# Replacements in a minibinder against chorismate mutase

The starting design is a 73-residue minibinder that rests a helix, several strands and nearby loops against its target, chorismate mutase. All structures here, and all judgments of whether a change strengthens, weakens or preserves binding, are computed rather than measured.

Target sequence: MFVRAVRGATTVENNDALEIIDETRNLLEEMIKKNEIKQDDVASVVFTVTKELNAAFPAVAARQIGWTDVALMCMSEIDVPGSLEKCIRVLIHINTEKKNSEIQNVYLKGAKILRPDLAAES

Starting design: HHHHFDPNYVYVYLIIEDGKYYIEIKDMEYLMVREITKEQFERYKKRGKQIIEKYGGEDSGLKVEVIDYDKDQ

In silico complex, binder last:
């Protein structure tokens, strides 16, 4: 049994509360599916958003899918000029038998530019 | 308020009060309330319905309610 982390990212078109929540849910669901994540194995989830995305807490998406017993934290992403805009990032810490090489990170929509080697599996 | 609500749901309230529009989003841990434009209000109402339909209604994890405090004036 190991502690591993799963990384994910996506983008939104607008600073729109329901878009932010739903696109975060889409990302979470894909991360869960690709890594066979069970709620009871999740230690924590960290969400970041780029500074212009302030219409909702993305962590609400985890509550929407029924993760009521999981520690969640929302943060603002650091403001680096020239970085990907309108971006939601998710980091899930899990207890698993998987090795780091078996973790499948997920990059959706505009975030595919961050890991084009992984994004081919849309 | 001492309201009991289902922790498996996110509650979205689209509010009209004194000619202004608001969105309130509430779950077991998070609460936000923000004034929005009428255009945003209508867009949230439409998108809220679309999200609920996408996930099959009651299994969506989302409840959306329009509260019009000006309706009786």
């Amino acid at each position: 049994m190991f502690v591993r982390a799963v990384r994910g990212a996506t983008t939104v078109e607008n600073n729109d509360a329901l878009e932010i929540i739903d696109e975060t849910r889409n990302l979470l669901e894909e991360m869960i599916k690709k890594n066979e994540i069970k709620q009871d194995d999740v230690a924590s989830v960290v969400f970041t958003v780029t500074k212009e995305l302030n219409a909702a807490f993305p962590a609400v998406a985890a509550r929407q899918i029924g993760w009521t017993d999981v520690a969640l934290m929302c943060m603002s992403e650091i403001d680096v000029p020239g970085s990907l805009e309108k971006c939601i990032r998710v980091l899930i810490h899990i207890n698993t038998e998987k090795k780091n090489s078996e973790i499948q990170n997920v990059y959706l929509k505009g975030a595919k530019i961050l890991r084009p080697d992984l994004a081919a599996e849309s | 308020h001492h309201h009991h609500f289902d922790p498996n749901y996110v509650y979205v309230y689209l509010i009209i009060e004194d000619g202004k529009y608001y969105i309130e989003i509430k779950d077991m841990e998070y609460l936000m309330v923000r004034e929005i434009t009428k255009e945003q209000f209508e867009r949230y109402k439409k998108r809220g319905k679309q999200i609920i339909e996408k996930y099959g209604g009651e299994d969506s994890g989302l409840k959306v309610e329009v509260i019009d405090y000006d309706k009786d004036q």

The binder's helix runs along the target from D16 to N26, with binder R43 pairing with target D16 and binder K54 with target D22. The binder's strands and loops cover target F57, V60, R63, Q64 and T68. Each mutant is made from the running best, initially this design, and compared with it.

## I25→Y and D59→P

Is the mutant with I25→Y and D59→P predicted to be the better binder? No, it is predicted to be worse.

Binder I25, on the second strand, lies against target I21, while binder D59, in a loop, grazes target R25. The mutant cannot be placed reliably, so its contacts are unknown. Tyrosine may crowd the hydrophobic contact, or proline may distort the loop.

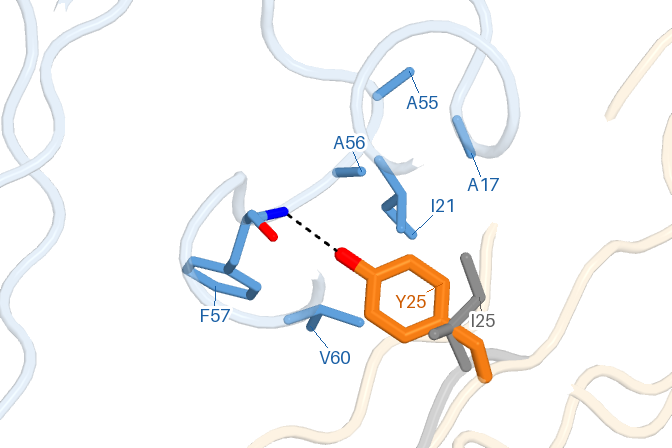
I25→Y near target I21, F57 and V60, with the old side chain gray, the new one orange and target residues blue. Only one of the repeated predictions is pictured each time, with dashes for its possible hydrogen bonds; the text follows the consensus of the predictions, so the two can differ.

## M32→E and G61→L

Is the mutant with M32→E and G61→L expected to bind less well than the running best? Yes, weaker binding is predicted.

On the binder, strand residue M32 only brushes target A55 and F57, and loop residue G61 brushes target Q64. No dependable model of the complex emerges. A charge beside nonpolar residues could be costly, as could losing glycine's flexibility.

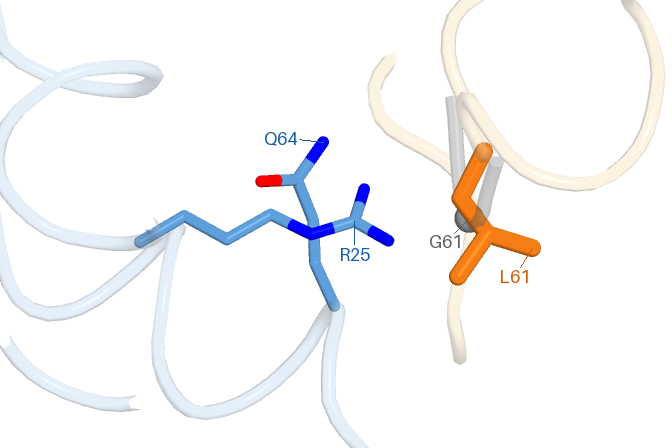
G61→L beside target R25 and Q64.

## G61→L

How would you describe the predicted impact of G61→L alone on binding? Negative, most likely.

This replacement is unfavorable even without M32→E. The mutant's position on the target is uncertain, but since glycine hardly contacts target Q64, its value may lie in its small size or backbone freedom.

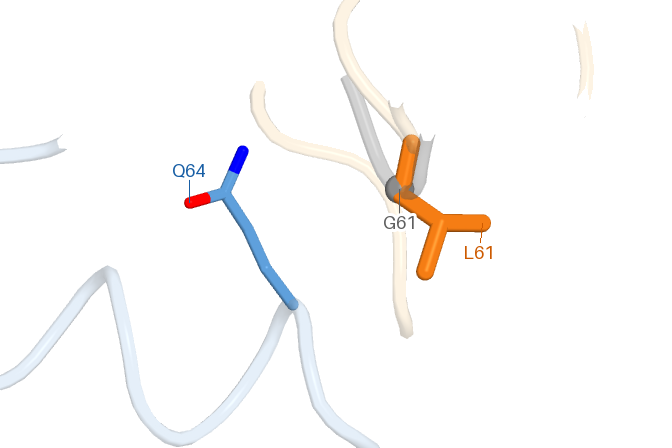
G61→L beside target Q64.

## E29→D

What is the predicted binding outcome of E29→D? No meaningful shift, so the running best stays.

Binder E29, in a loop, forms a salt bridge with target R63, and the shorter aspartate keeps it. Either acid apparently reaches the flexible arginine. Binder R47 also gains a salt bridge with target D16, without evident benefit.

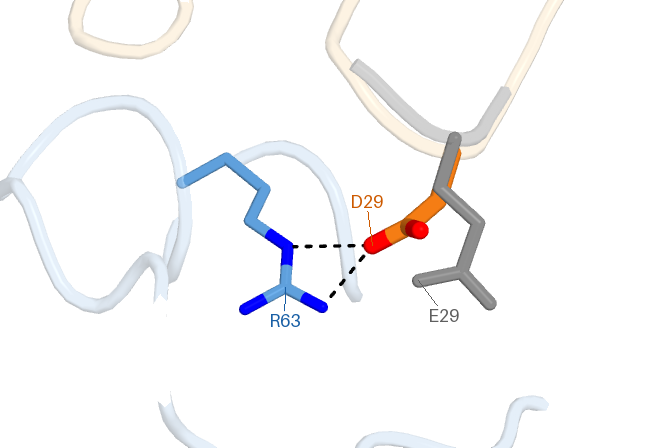
Binder E29→D beside target R63.

## E29→G and S60→N

Is the mutant with E29→G and S60→N predicted to bind better? No, far worse.

Glycine removes the binder carboxylate that pairs with target R63. Binder S60 makes backbone hydrogen bonds with target R25 and Q64, which asparagine might disturb by reshaping the loop. There is no trustworthy pose, and neither replacement can be singled out.

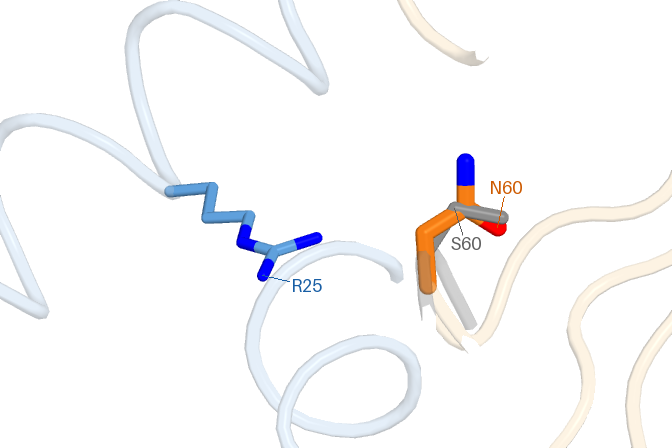
S60→N beside target R25.

## I25→F and Y55→D

Would one expect I25→F with Y55→D to bind less well than the running best? Yes, much weaker binding is predicted.

Y55, on the binder's helix, leans on target R25 and hydrogen-bonds to D22 and N26. Aspartate would remove the ring and bring negative charge toward D22. Phenylalanine may also be too bulky beside target I21, as suspected for tyrosine. Both ideas are inferences, since the new arrangement is unresolved.

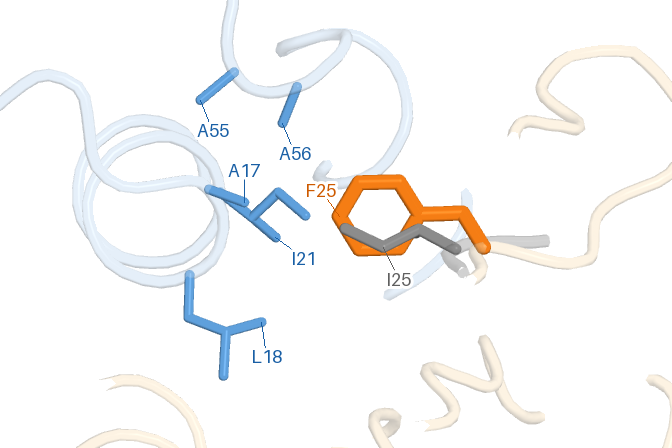
I25→F near target A17, L18, I21, A55 and A56.

## I51→R and K54→H

How are I51→R and K54→H likely to affect binding? Very negatively, by prediction.

Both binder helix positions face target D22: I51 rests against it, while K54 forms a salt bridge with it and a hydrogen bond with target N26. The mutant has no reliable placement. Arginine may fit poorly despite its complementary charge, and the shorter, mostly neutral histidine may not substitute for lysine.

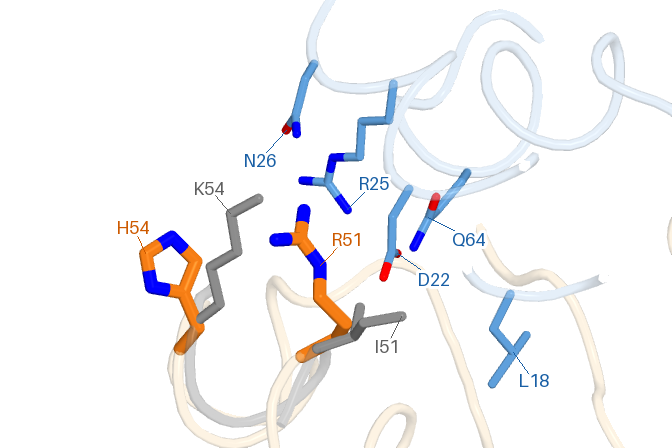
I51→R and K54→H near target L18, D22, R25 and N26.

## V10→L

What is the modelled binding outcome of V10→L? A reduction.

V10, on the binder's first strand, nestles against target V60 and Q64. Leucine is also hydrophobic, but is longer and less inclined to form strands. Its contacts cannot be established, though the result suggests limited room.

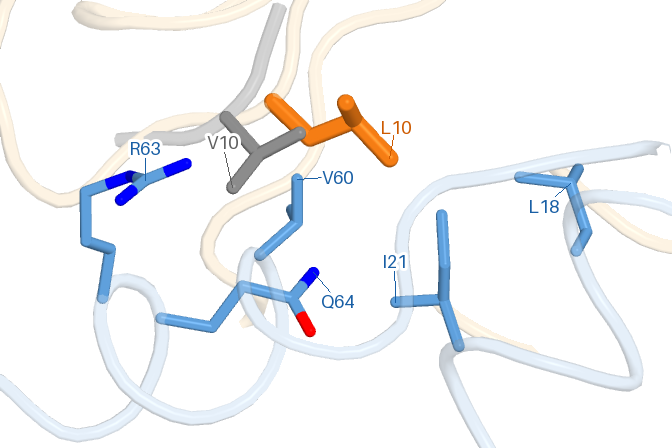
V10→L near target L18, I21, V60, R63 and Q64.

## Y44→D

Is the Y44→D mutant predicted to be the better binder? Yes, and it becomes the running best.

Y44, on the binder's helix, covers target D16, A17 and L18 and hydrogen-bonds to the backbone of A17. Aspartate still touches L18 and bonds to the backbones of both A17 and L18. These residues begin a target helix, where exposed amide groups suit a carboxylate. Such capping plausibly outweighs repulsion from nearby target D16.

Elsewhere, binder V12 now meets target L18, binder Q40 bonds to the backbone of target N15, and binder R43 reaches target N14. Binder Y55 loses its hydrogen bond to target D22.

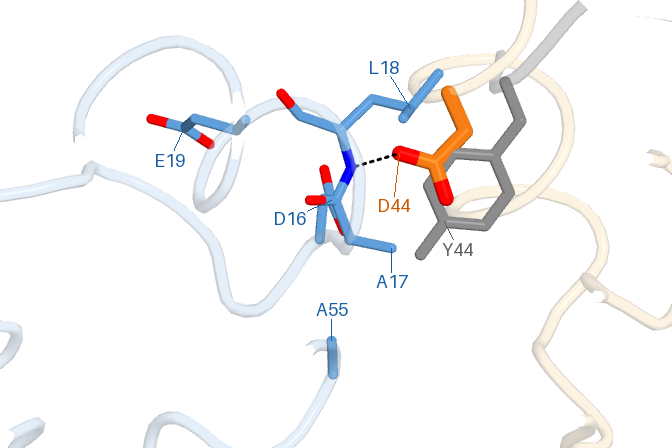
Y44→D near target D16, A17, L18 and E19.

## Y55→E and G61→M

Is Y55→E with G61→M expected to bind less well than the running best? Yes, that is the prediction.

In the running best, binder Y55 lies against target R25 and target E29, hydrogen-bonding to the latter. Glutamate instead forms a salt bridge with R25 and bonds to target Q64, which the new methionine also contacts. However, binder S60 loses its backbone bonds to R25 and Q64, binder D44 loses its bond to target A17, and binder K54 sits near the like-charged R25. These costs seem to exceed the gains.

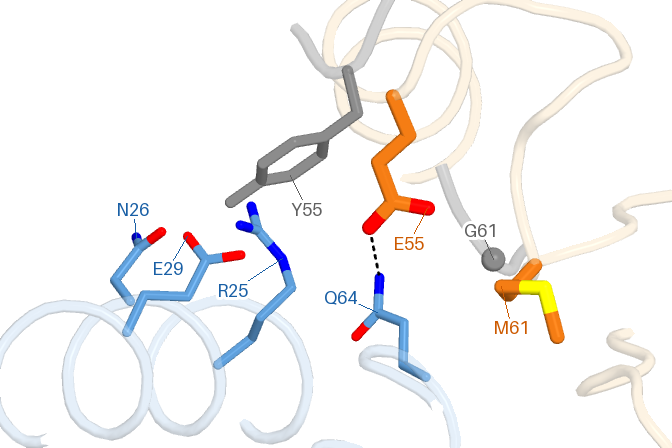
Y55→E and G61→M near target R25, N26, E29 and Q64.

## R47→A

How would you describe the computed effect of R47→A on binding? Most likely negative.

From the binder's helix, R47 stretches across target L18 and forms salt bridges with target E19, D22 and E23. Alanine retains only a glancing contact with L18. This acidic patch appears to reward a long, positive side chain.

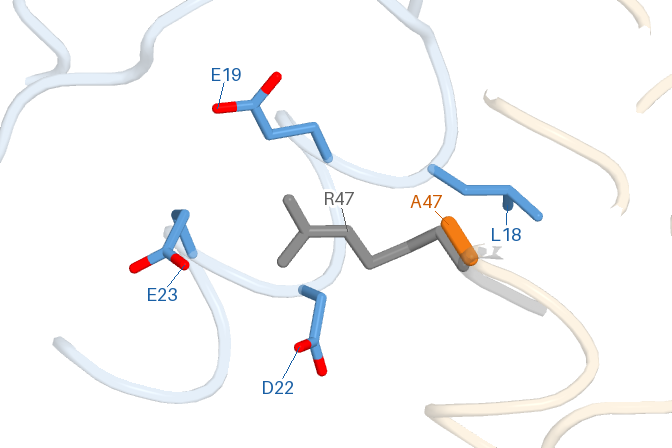
R47→A near target L18, E19, D22 and E23.

## M28→K and G57→P

What is the computed binding outcome of M28→K with G57→P? An improvement, and both replacements are carried forward.

Binder loop residue M28 touches target R63 and T68, whereas lysine keeps only T68. Target R63 switches its salt bridge from binder E29 to binder D27. Binder Y30 loses contact with target A59, and binder K54 loses its salt bridge with target D22.

Binder position 57 makes no lasting target contact before or after, though proline may stiffen its loop. The contacts do not clearly explain the gain, and neither replacement can take sole credit.

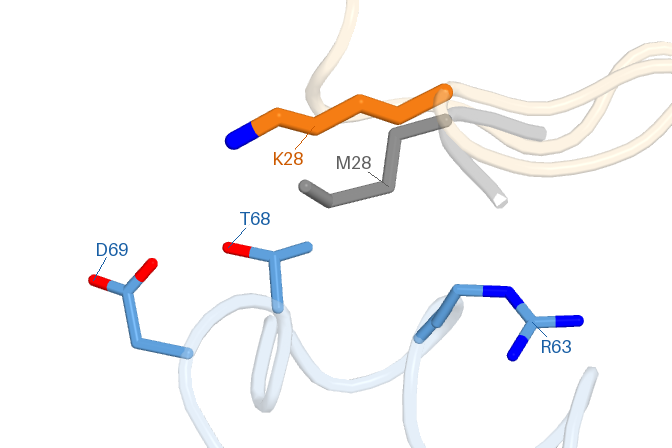
M28→K near target R63, T68 and D69.

## R43→Q

Is R43→Q predicted to give a better binder? No, a far worse one.

R43, on the binder's helix, lies along target N14 and D16 and forms a salt bridge with D16. Glutamine scarcely reaches D16. The bond from binder Q40 to target N15 also disappears, as does the salt bridge from binder D27 to target R63. Arginine may both anchor this region and offset the neighboring negative charges of target D16 and binder D44.

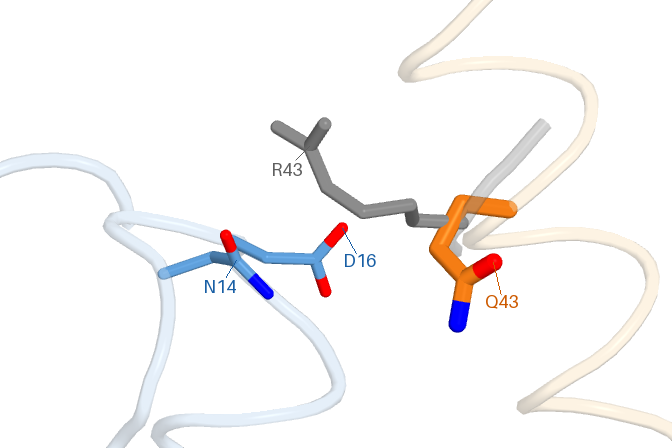
R43→Q beside target N14 and D16.

## Q40→R and L62→H

Would one expect the mutant with Q40→R and L62→H to bind less well? Yes, far weaker binding is predicted.

At binder helix position 40, arginine keeps the bond to the backbone of target N15 and adds a salt bridge with target D16. On the binder's fourth strand, histidine hydrogen-bonds to target Q64, which L62 only skims. Meanwhile, binder S60 loses its backbone bond to Q64, and binder Y55 no longer packs against target E29. The new polar contacts may displace better ones, but they do not readily explain so large a drop.

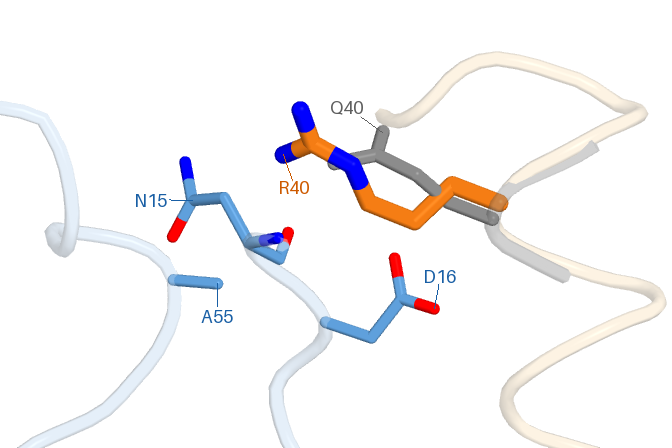
Q40→R near target N15, D16 and A55.

## L62→M

What impact is L62→M likely to have on binding? A positive one is predicted, making this mutant the running best.

Where binder L62 hardly meets target Q64, methionine settles against both Q64 and target L18. Binder Y55 also gains a hydrogen bond to target R25. The flexible, unbranched side chain probably fills space that leucine cannot reach.

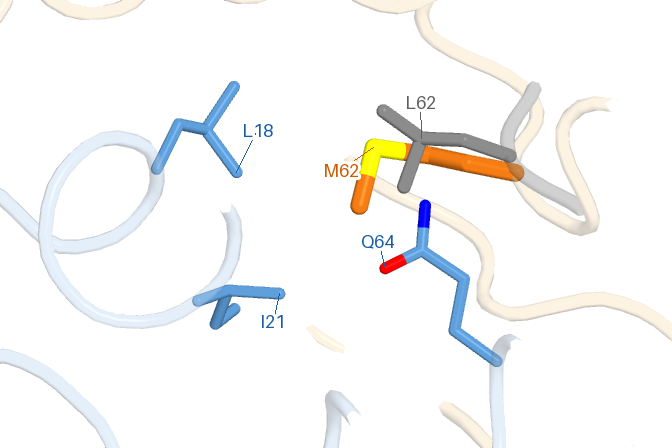
L62→M near target L18, I21 and Q64.

## V33→S

What does V33→S do to predicted binding? Nothing meaningful, and the running best keeps valine.

Neither side chain at this position on the binder's third strand holds a contact with the target, which probably explains the tolerance. Contacts shuffle elsewhere, with target R63 returning its salt bridge from binder D27 to binder E29.

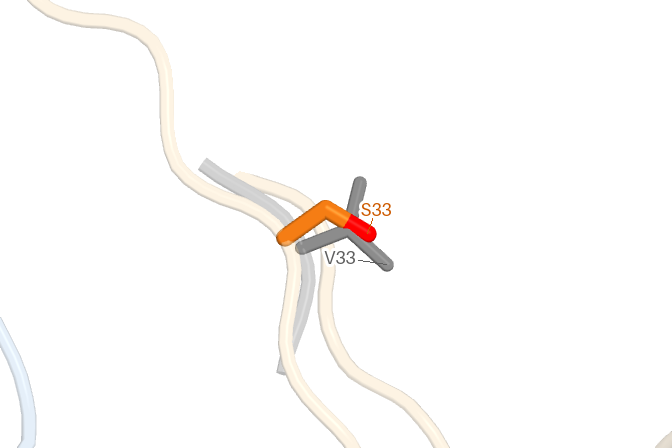
V33→S, with no target residue close enough to be drawn.

## D44→Y

Is the D44→Y mutant predicted to be the better binder here? No, it is predicted to be far worse.

Tyrosine again covers target D16, A17 and L18, bonding to the backbone of A17 where the running best's aspartate bonds to that of L18. Binder Q40 and R43 lose their respective contacts with target N15 and N14. The reversal supports the idea that a compact carboxylate suits this helix end and lets its neighbors engage.

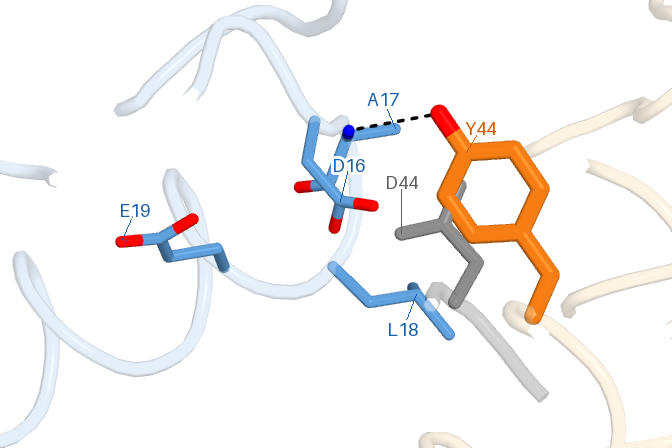
D44→Y near target D16, A17, L18 and E19.

## D44→T

Is D44→T expected to weaken binding? Yes, a large loss is predicted.

Threonine still touches target L18 and removes the charge conflict with target D16, but it loses the hydrogen bond to L18's backbone. Binder Q40 and R43 again lose their contacts with target N15 and N14. Being small and polar is apparently not enough here.

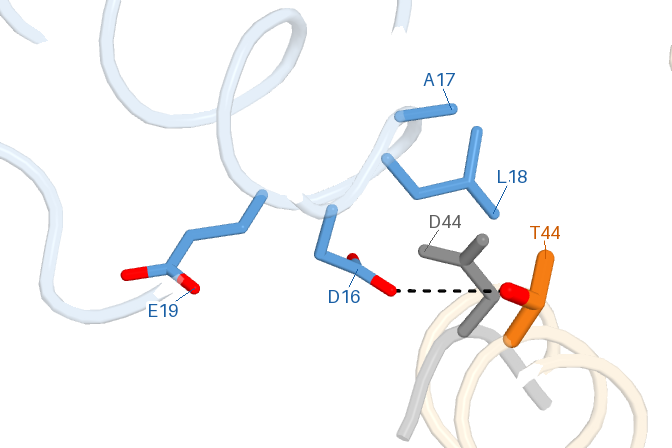
D44→T near target D16, A17, L18 and E19.

## The resulting design and what the target favors

The best design overall carries M28→K, Y44→D, G57→P and L62→M. It is predicted to bind far better than the starting design, and its interface is modelled with confidence.

Final sequence: HHHHFDPNYVYVYLIIEDGKYYIEIKDKEYLMVREITKEQFERDKKRGKQIIEKYGPEDSGMKVEVIDYDKDQ

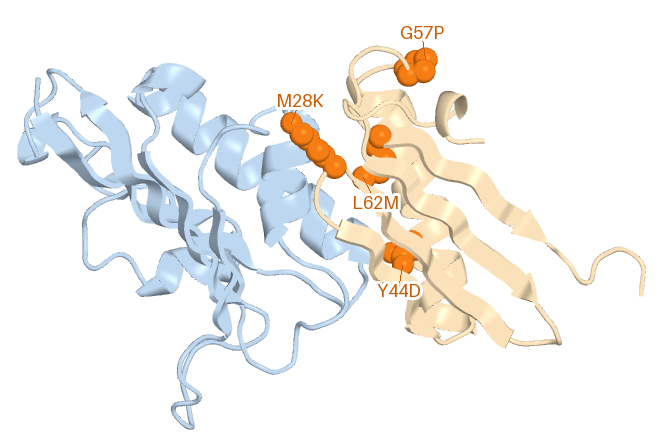
The whole final complex, with the target pale blue, the binder pale orange and side chains that differ from the start as orange spheres.

The predictions favor a binder helix that complements the target from N14 to E23. They call for aspartate at binder position 44 to meet the target's helix backbone, arginine at 43 to pair with target D16, and arginine at 47 to span target E19, D22 and E23. Single replacements support each choice.

Alongside this polar anchor, they favor well-fitted nonpolar side chains: valine at binder position 10 against target V60 and Q64, and methionine at 62 against target L18 and Q64. Either acid serves at binder position 29, facing target R63, and position 33 tolerates serine. Binder K28 and P57 are supported only as a pair. Keeping binder I25, Q40, I51, K54, Y55 and S60 is prudent, although that evidence comes from paired replacements.

On the binder, the predictions discourage tyrosine or threonine at 44, shorter neutral residues at 43 or 47, and leucine at 10 or 61. They also caution against judging a replacement by its new salt bridges alone, since mutants that gain one while losing backbone hydrogen bonds elsewhere can fare worse.